Target, a bacterial response regulatory domain-containing protein: MKKKIMIVEDAALNQELLIQLLEEDYDLITAEDGAQCLDLAARERPDLILLDLSLPVVDGWEAAQRLKANADLRRIPIIALTAHAMLGDEDKARASGCDDYLSKPIRKARLLERLQHFLGSAS

Starting nanobody, numbered sequentially along the chain: EVQLVESGGGLVQPGRSLTLSCAASGFTSDIITAGWYRQAPGKQRELVAAINEDMTYYADSVKGRFTISRDNAKNSIYLQMNSLRPEDTALYYCAADGRGKVGDYWGQGTQVTVSS

This is the structural model for those sequences.
């Protein structure tokens, strides 16, 4: 049974690249803002969340904090996707409860390595 | 800011080729991902192709016929369209996602018409 990954990304260009990369090995669900992320995480219970920090409505920092504050959802690994690898962003992602982070542009090999780390081998 | 200007559209016969160009200006080093969308009359806009530093995406309807490329030295994004079909008739838009930007930058569009 394939692991389920939620992709939280508001830019269709980036979302479609991630879907094409991952859809053969994982079951995918998508959210375009932090509010959808919170709703779908509760309903679908993904095995991992790829979370863009720059989101409309509810931003990625707040979404991560709220996921980790929920006893039913806090065990879901969150990999933050950040536009800047500046010193503050990594620290803030970890303070929000994210389990890892990747800087944009997302490197295919690095993403797959991190997914294997948290989820093990693709099915 | 980034500005995107498309060119290269036109009227062509089925089976022929066109190259669309998208010239980017402004803070072009902030562009992370670029792509092409199209919208036919009465249809929803669809993503046709996208490219970043490491990956490309193509819609199923264009795989094997269209190629996206990016020339950073010229600040340009290209869509090579081969074996054109009447179903490819649409207004084609260049789009880009930039560092720290919510949403995308968009061009004005260039019309491609495939007809005998």
């Amino acid at each position: 049974m394939k692991k389920k990954i939620m992709i939280v990304e508001d830019a269709a260009l980036n979302q479609e690249l991630l879907i094409q990369l991952l859809e053969e090995d994982y079951d995918l669900i998508t959210a375009e803002d932090g509010a959808q992320c919170l709703d779908l995480a509760a309903r679908e219970r993904p095995d991992l969340i790829l979370l863009d920090l720059s989101l409309p409505v509810v931003d990625g920092w707040e979404a991560a904090q709220r996921l980790k504050a929920n006893a039913d959802l806090r065990r879901i690994p969150i990999i933050a996707l950040t536009a800047h690898a500046m010193l503050g962003d990594e620290d803030k992602a970890r303070a929000s409860g994210c389990d890892d982070y990747l800087s944009k542009p997302i490197r295919k090999a690095r993403l797959l390595e991190r997914l294997q780390h948290f989820l093990g081998s693709a099915s | 800011e980034v500005q995107l200007v498309e060119s290269g559209g036109g009227l062509v016969q089925p089976g022929r080729s066109l190259t669309l160009s998208c010239a980017a200006s402004g803070f072009t080093s902030d562009i992370i991902t670029a792509g092409w969308y199209r919208q036919a009359p009465g249809k929803q806009r669809e993503l046709v192709a996208a490219i970043n530093e490491d990956m490309t995406y193509y819609a199923d309807s264009v795989k094997g016929r269209f190629t996206i490329s990016r020339d950073n030295a010229k600040n340009s994004i290209y869509l090579q369209m081969n074996s054109l079909r009447p179903e490819d008739t649409a207004l084609y838009y260049c789009a880009a996602d930039g560092r720290g930007k919510v949403g995308d930058y968009w061009g004005q569009g260039t019309q491609v018409t495939v007809s005998s």

All structures and mutation effects described here were computed rather than measured.

The first variant, T33Y, lowered the binder's predicted affinity. In CDR1, T33 had rested against target L13 and hydrogen-bonded to target N14. The tyrosine kept both interactions and also reached target L17 and K104, but binder D97 lost its hold on target A11 and N14, and binder T56 lost its backbone hydrogen bond to target Q20. The large ring probably made its new contacts by displacing the surrounding interface. The starting design remained the template, the best design so far and the basis for the next variant.

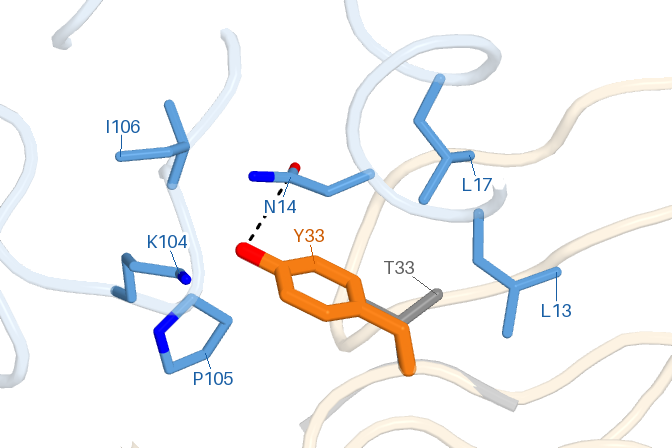
T33Y beside target L13, N14, L17 and K104, with the old side chain in gray, the new one in orange and target residues in blue. Here and below, any dashes link polar atoms that lie close in one sampled model; the discussion ignores those that don't recur across predictions.

With N52G, predicted affinity improved over the template. The CDR2 asparagine had lain against target L17, which glycine only grazed. Binder M55 moved from target L17 to I106, and the backbone hydrogen bond from binder T56 to target Q20 disappeared. Removing a polar amide from beside a leucine may have let the loop settle better on this hydrophobic surface. This variant became the template.

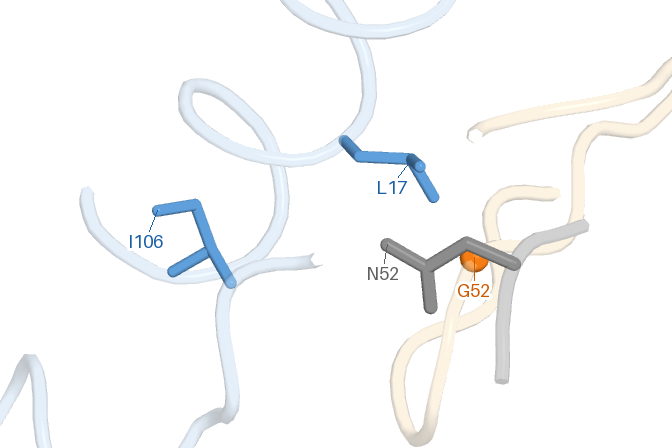
N52G with target L17 and I106.

Predicted binding after A95Y/R99K/D104I deteriorated sharply. Of these CDR3 residues, R99 had been the most engaged, hydrogen-bonding to the backbone of target A83 and K104. A95 had only brushed target L13, and D104 had skimmed target A11, A12 and L13. The variant could not be placed reliably on the target, so its contacts were unknown. Lysine may have failed to replace arginine's branched set of hydrogen-bond donors, or tyrosine may have crowded the interface, but neither was tested alone.

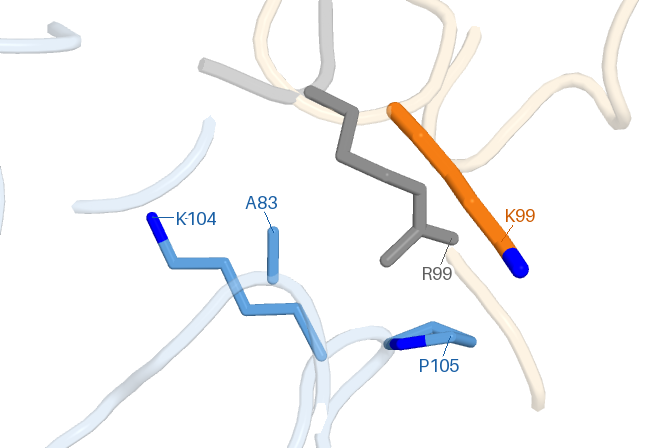
R99K with target A83, K104 and P105.

K101S, when placed in the template, left predicted binding about where it was. Neither lysine nor serine at this CDR3 position made a persistent contact with the target, so there was apparently little to lose or gain in this pose. The mutation was not kept.

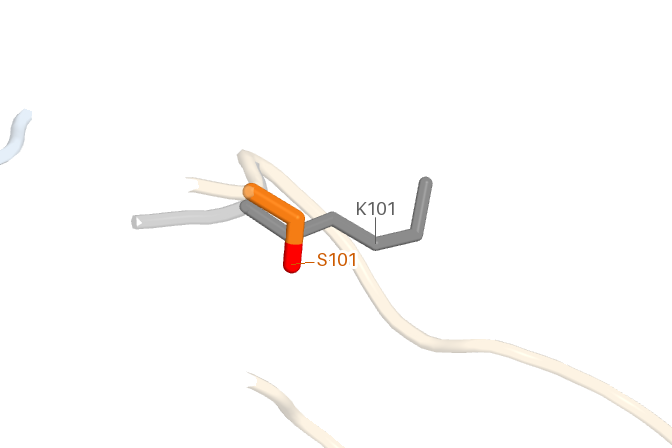
K101S, with no target residue close enough to be drawn.

E53G/K101S/V102S registered as roughly neutral for predicted affinity. In CDR2, E53 had leaned on target P105 and formed a salt bridge with target R107, whereas glycine made only glancing contact with P105 and I106. In CDR3, V102S loosened the contact with target P56, and position 101 stayed disengaged. Binder M55 and D104 gained contacts with target L17 and L13, respectively. Those gains may have offset the losses, or the salt bridge may have been worth little. The template was unchanged.

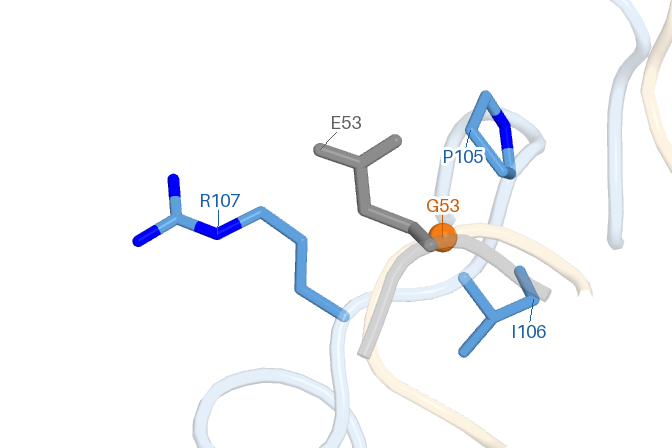
E53G with target P105, I106 and R107.

The predicted outcome of M55L was essentially no change. The CDR2 methionine had sat against target L21 and I106, and leucine instead met L17, L21 and K108. This largely nonpolar patch seemed to accept either medium-sized hydrophobic side chain. The template kept M55.

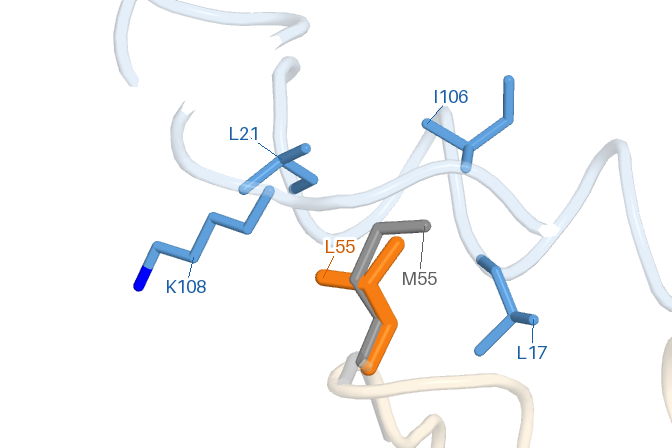
M55L with target L17, L21, I106 and K108.

I32V/T33H/A95M lowered the modelled affinity. In CDR1, V32 held on to target P105 but lost K104, while H33 kept the contact with target L13 and the hydrogen bond to N14 and extended to L17. In CDR3, M95 pressed against target L13. Binder M55 also gained target L17 and L18, yet binder D97 lost its hydrogen bond to target N14, as it had with T33Y. That parallel suggested that a ring at position 33 disturbed its neighbors, although the other mutations could have contributed. The variant was dropped.

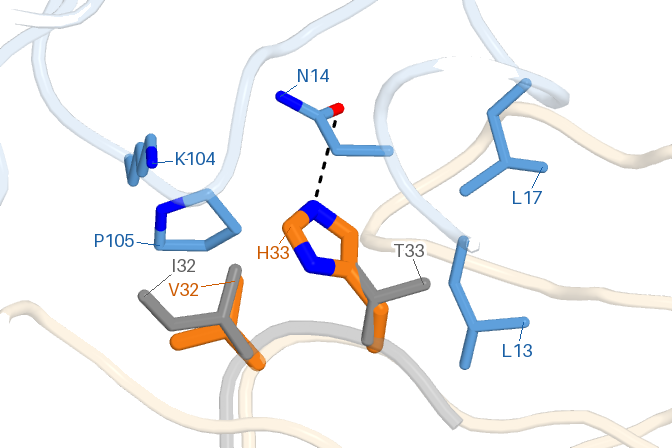
T33H and I32V with target L13, N14, L17, K104 and P105.

With G52A/D97L/D104P, computed affinity improved over the template. In CDR3, D97 had touched target A11 and hydrogen-bonded to N14, but it had also held a negative charge near target E9. Leucine gave up those contacts, removed the repulsion and settled against target L13. A52 in CDR2 lightly touched target L17 and I106, and P104 lacked even the faint contacts of D104.

Elsewhere, binder M55 gained target L17 and L18, and binder K101 formed a salt bridge with target E9. Removing acidic side chains from CDR3 plausibly helped the loop bring its lysine to an acidic part of the target, though no mutation could be credited separately. All three were carried forward in the new template.

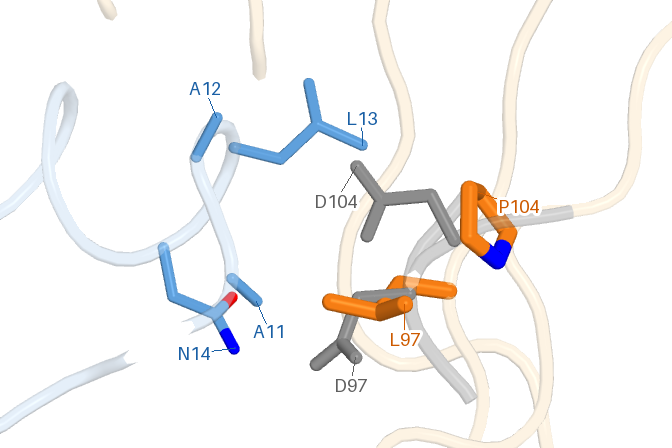
D97L and D104P with target A11, A12, L13 and N14.

Modelled binding after I51L/Y58F/L97G deteriorated greatly. The CDR2 mutations changed little locally: position 51 still grazed target L17, and position 58 kept its backbone hydrogen bond to target Q20. Glycine at 97, however, lost the leucine's contact with target L13. Binder E53 also came away from target P105, and binder M55 from target L18 and I106. Lost hydrophobic contact and a more flexible CDR3 offered a likely explanation, but an effect of the CDR2 mutations could not be excluded. None was kept.

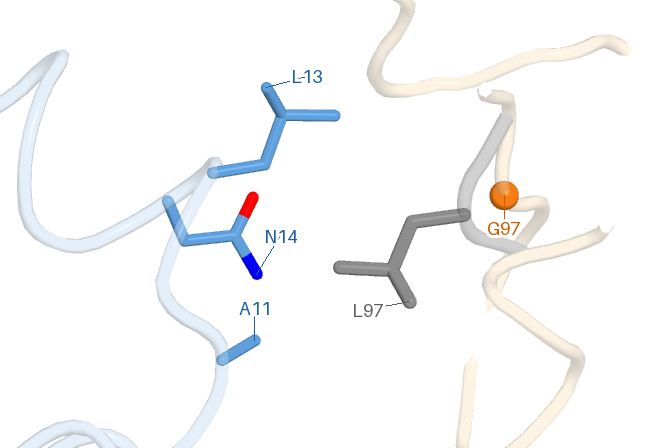
L97G with target A11, L13 and N14.

T33E/I51V/R99I, when placed in the template, shifted predicted binding very unfavorably. No dependable bound arrangement emerged, so only the old contacts offered clues. T33E put a negative charge where threonine had met target L13 and N14. R99I removed the group that had hydrogen-bonded to the backbone of target A83 and K104, from a side chain that had also rested on H84. I51V shortened a residue with only marginal contact to target L17. The first two were the more drastic chemical changes, but their effects could not be separated, and the variant was discarded.

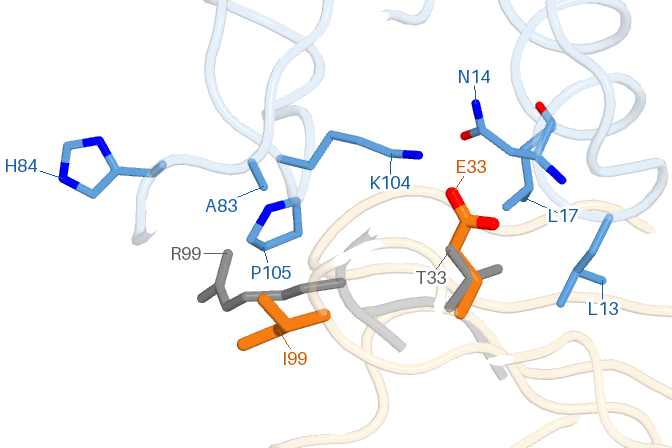
T33E and R99I with target L13, N14, A83, H84 and K104.

I32D came out as about neutral for predicted affinity. The CDR1 isoleucine had rested on target P105, and aspartate instead formed a salt bridge with target K104. Meanwhile, binder M55 lost target L17, L18 and I106. The new charge pair may have been balanced by the loss of hydrophobic contact in CDR2. The template kept I32.

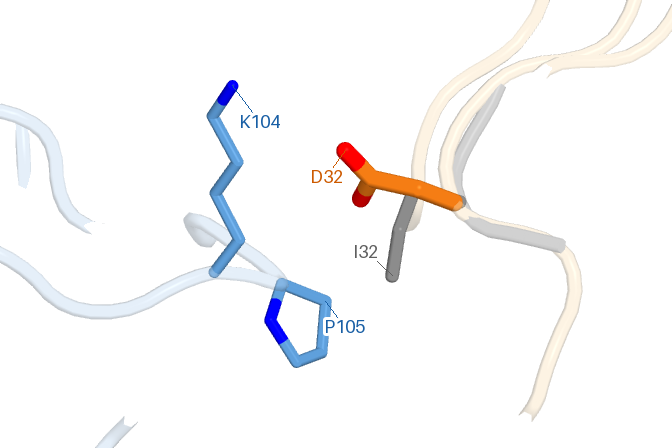
I32D with target K104 and P105.

The predicted outcome of I51F was a large loss of binding. I51 had scarcely reached target L17, and the variant had no reliable placement, so the contacts did not explain the result. This position at the start of CDR2 usually points into the nanobody's own core, where a phenyl ring might have distorted the support for the loop. The mutation was dropped.

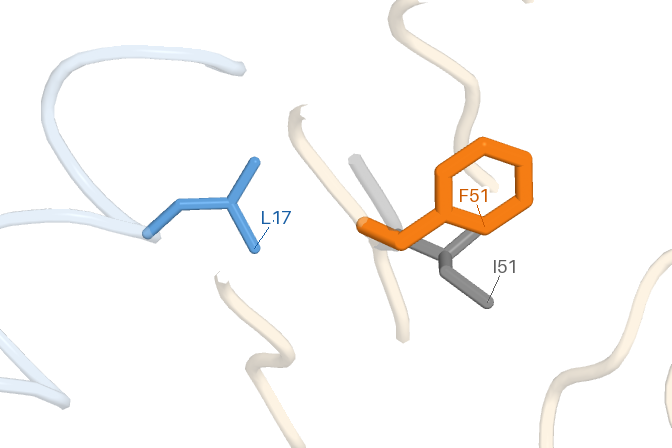
I51F laid onto the earlier design's pose, with target L17.

Y58A kept the binder's expected affinity about the same. This CDR2 residue hydrogen-bonded to target Q20 through its backbone, and alanine preserved that bond. The ring therefore seemed to add little to the interface. With no gain from the change, the template retained Y58.

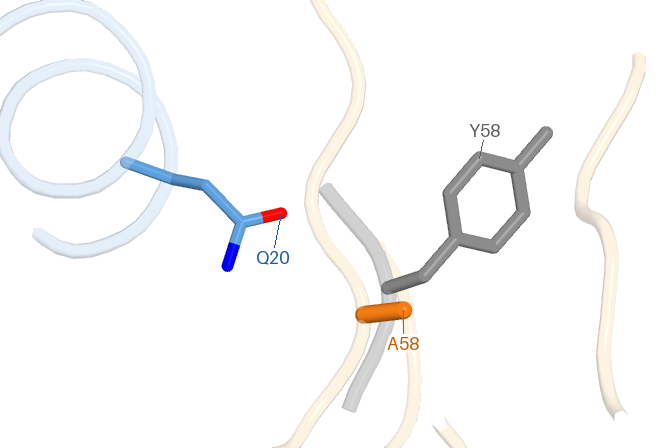
Y58A with target Q20.

With Y57L, predicted affinity diminished versus the template. The CDR2 tyrosine had lain across E16, L17 and Q20 on a target helix, and leucine touched the same residues. The identity of the partners thus gave no explanation, but a broad, flat ring may have covered the helix more fully than a branched aliphatic chain. Y57 stayed.

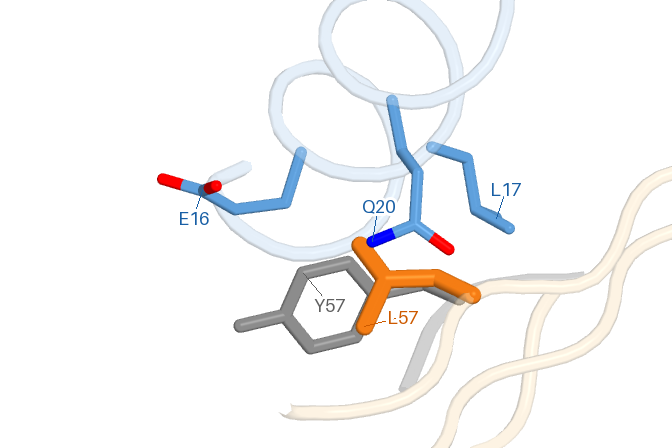
Y57L with target E16, L17 and Q20.

Computed binding after T56L deteriorated. Both threonine and leucine at this CDR2 position only skimmed target L17 and Q20, leaving no obvious cause at the interface. Threonine's hydroxyl or its beta-branching may have helped to shape the backbone between binder M55 and Y57. The mutation was not adopted.

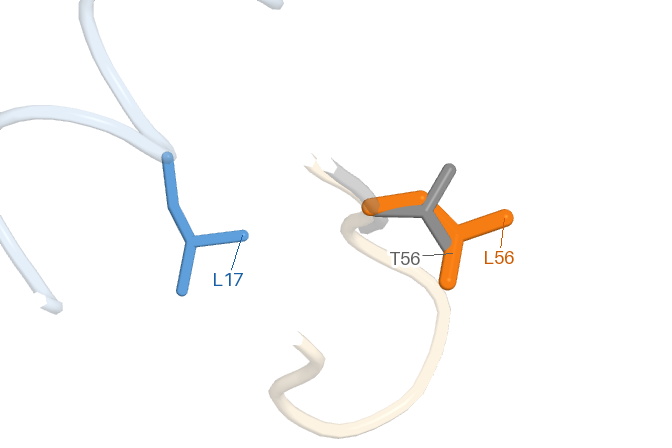
T56L with target L17.

T56G, when placed in the template, shifted predicted binding unfavorably. Glycine stayed at the fringe of target L17 and Q20, but neighboring binder M55 lost its contact with L17. Since both a larger and a smaller residue fared worse, threonine probably mattered for the loop's conformation more than for direct contact. The template kept T56.

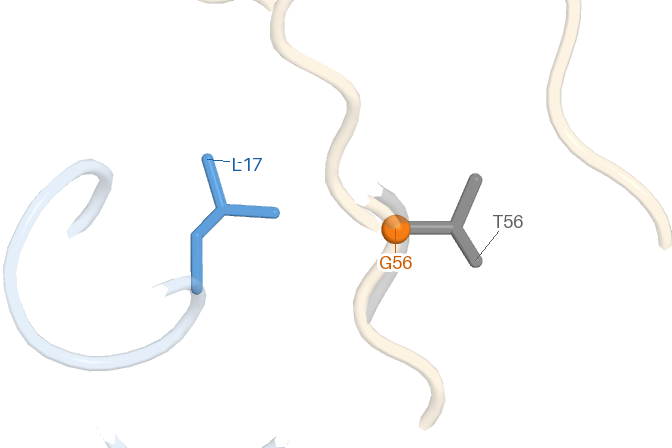
T56G with target L17.

E53F/M55Y/K101N registered as a large predicted affinity loss. F53 preserved the contacts with target P105 and R107. M55 had nestled among target L17, L18, L21, I106 and K108, but tyrosine reached only L17, suggesting that the rigid ring fitted poorly there.

In CDR3, K101 had formed salt bridges with target E9, D10 and D52 and a hydrogen bond to the backbone of S54. Asparagine hydrogen-bonded to target E9, N14, D52 and K104 but offered no positive charge to the acidic cluster. Binder R99 also lost its bond to the backbone of target K104. Either the hydrophobic or the electrostatic loss could have dominated, and the variant was discarded.

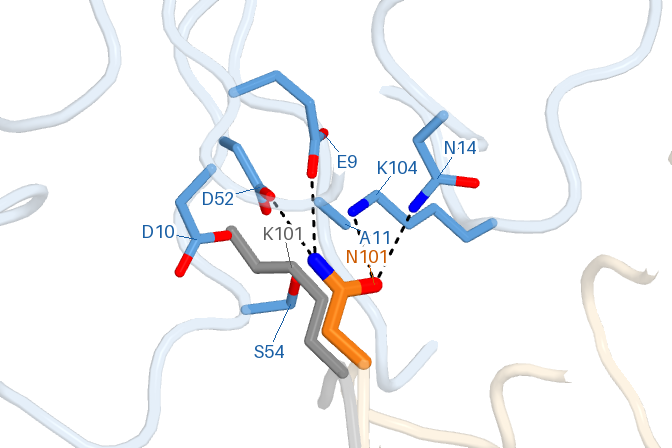
K101N with target E9, D10, N14, D52, S54 and K104.

The predicted outcome of I32T/Y57F/K101S was a loss of binding. T32 gave up the contact with target P105, while F57 still covered target E16, L17 and Q20. S101 traded the lysine's salt bridges for a hydrogen bond to target N14, and binder R99 lost its bonds to the backbone of target A83 and K104. K101S had been neutral when the lysine had no stable partner, but here it removed charge pairing. That made it a plausible cause, although the accompanying mutations prevented a firm assignment. The template was unchanged.

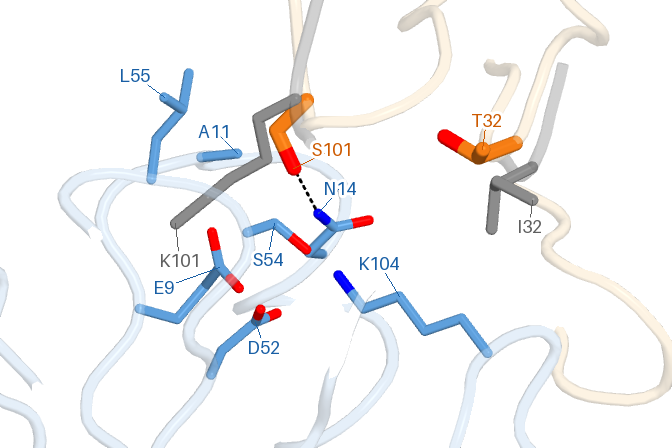
K101S and I32T with target E9, N14, D52, S54 and K104.

The best design overall was the G52A/D97L/D104P variant, which differed from the start by N52A/D97L/D104P. It was predicted to bind far better than the starting nanobody, with a confidently modelled interface.

Final sequence: EVQLVESGGGLVQPGRSLTLSCAASGFTSDIITAGWYRQAPGKQRELVAAIAEDMTYYADSVKGRFTISRDNAKNSIYLQMNSLRPEDTALYYCAALGRGKVGPYWGQGTQVTVSS

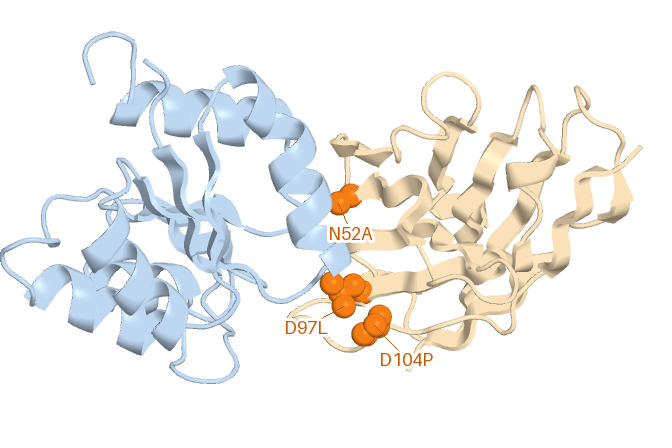
The final complex, with the target in pale blue, the binder in pale orange and the side chains that differ from the start as orange spheres.

The predictions favored a binder that covered the target's hydrophobic helix face and brought a positive charge to its acidic cluster. Target L13 was met by binder L97, framework Y37 and L47, and the small, polar T33, which also hydrogen-bonded to target N14. Around target L17 and L21, the preferred binder residues were a small one at 52, methionine or leucine at 55, and tyrosine rather than leucine at 57. In CDR3, the best design paired K101 with target E9, D10 and D52, and R99 with the backbone of target A83 and K104. Binder positions 32, 53 and 58 tolerated some change, whereas I51 and T56 were best left alone despite their slight contact.

The predictions disfavored rings at binder positions 33 and 51. Less certainly, because the evidence came from combined mutations, they also disfavored a ring at 55, an acid or glycine at 97, and the loss of R99 or of an engaged K101.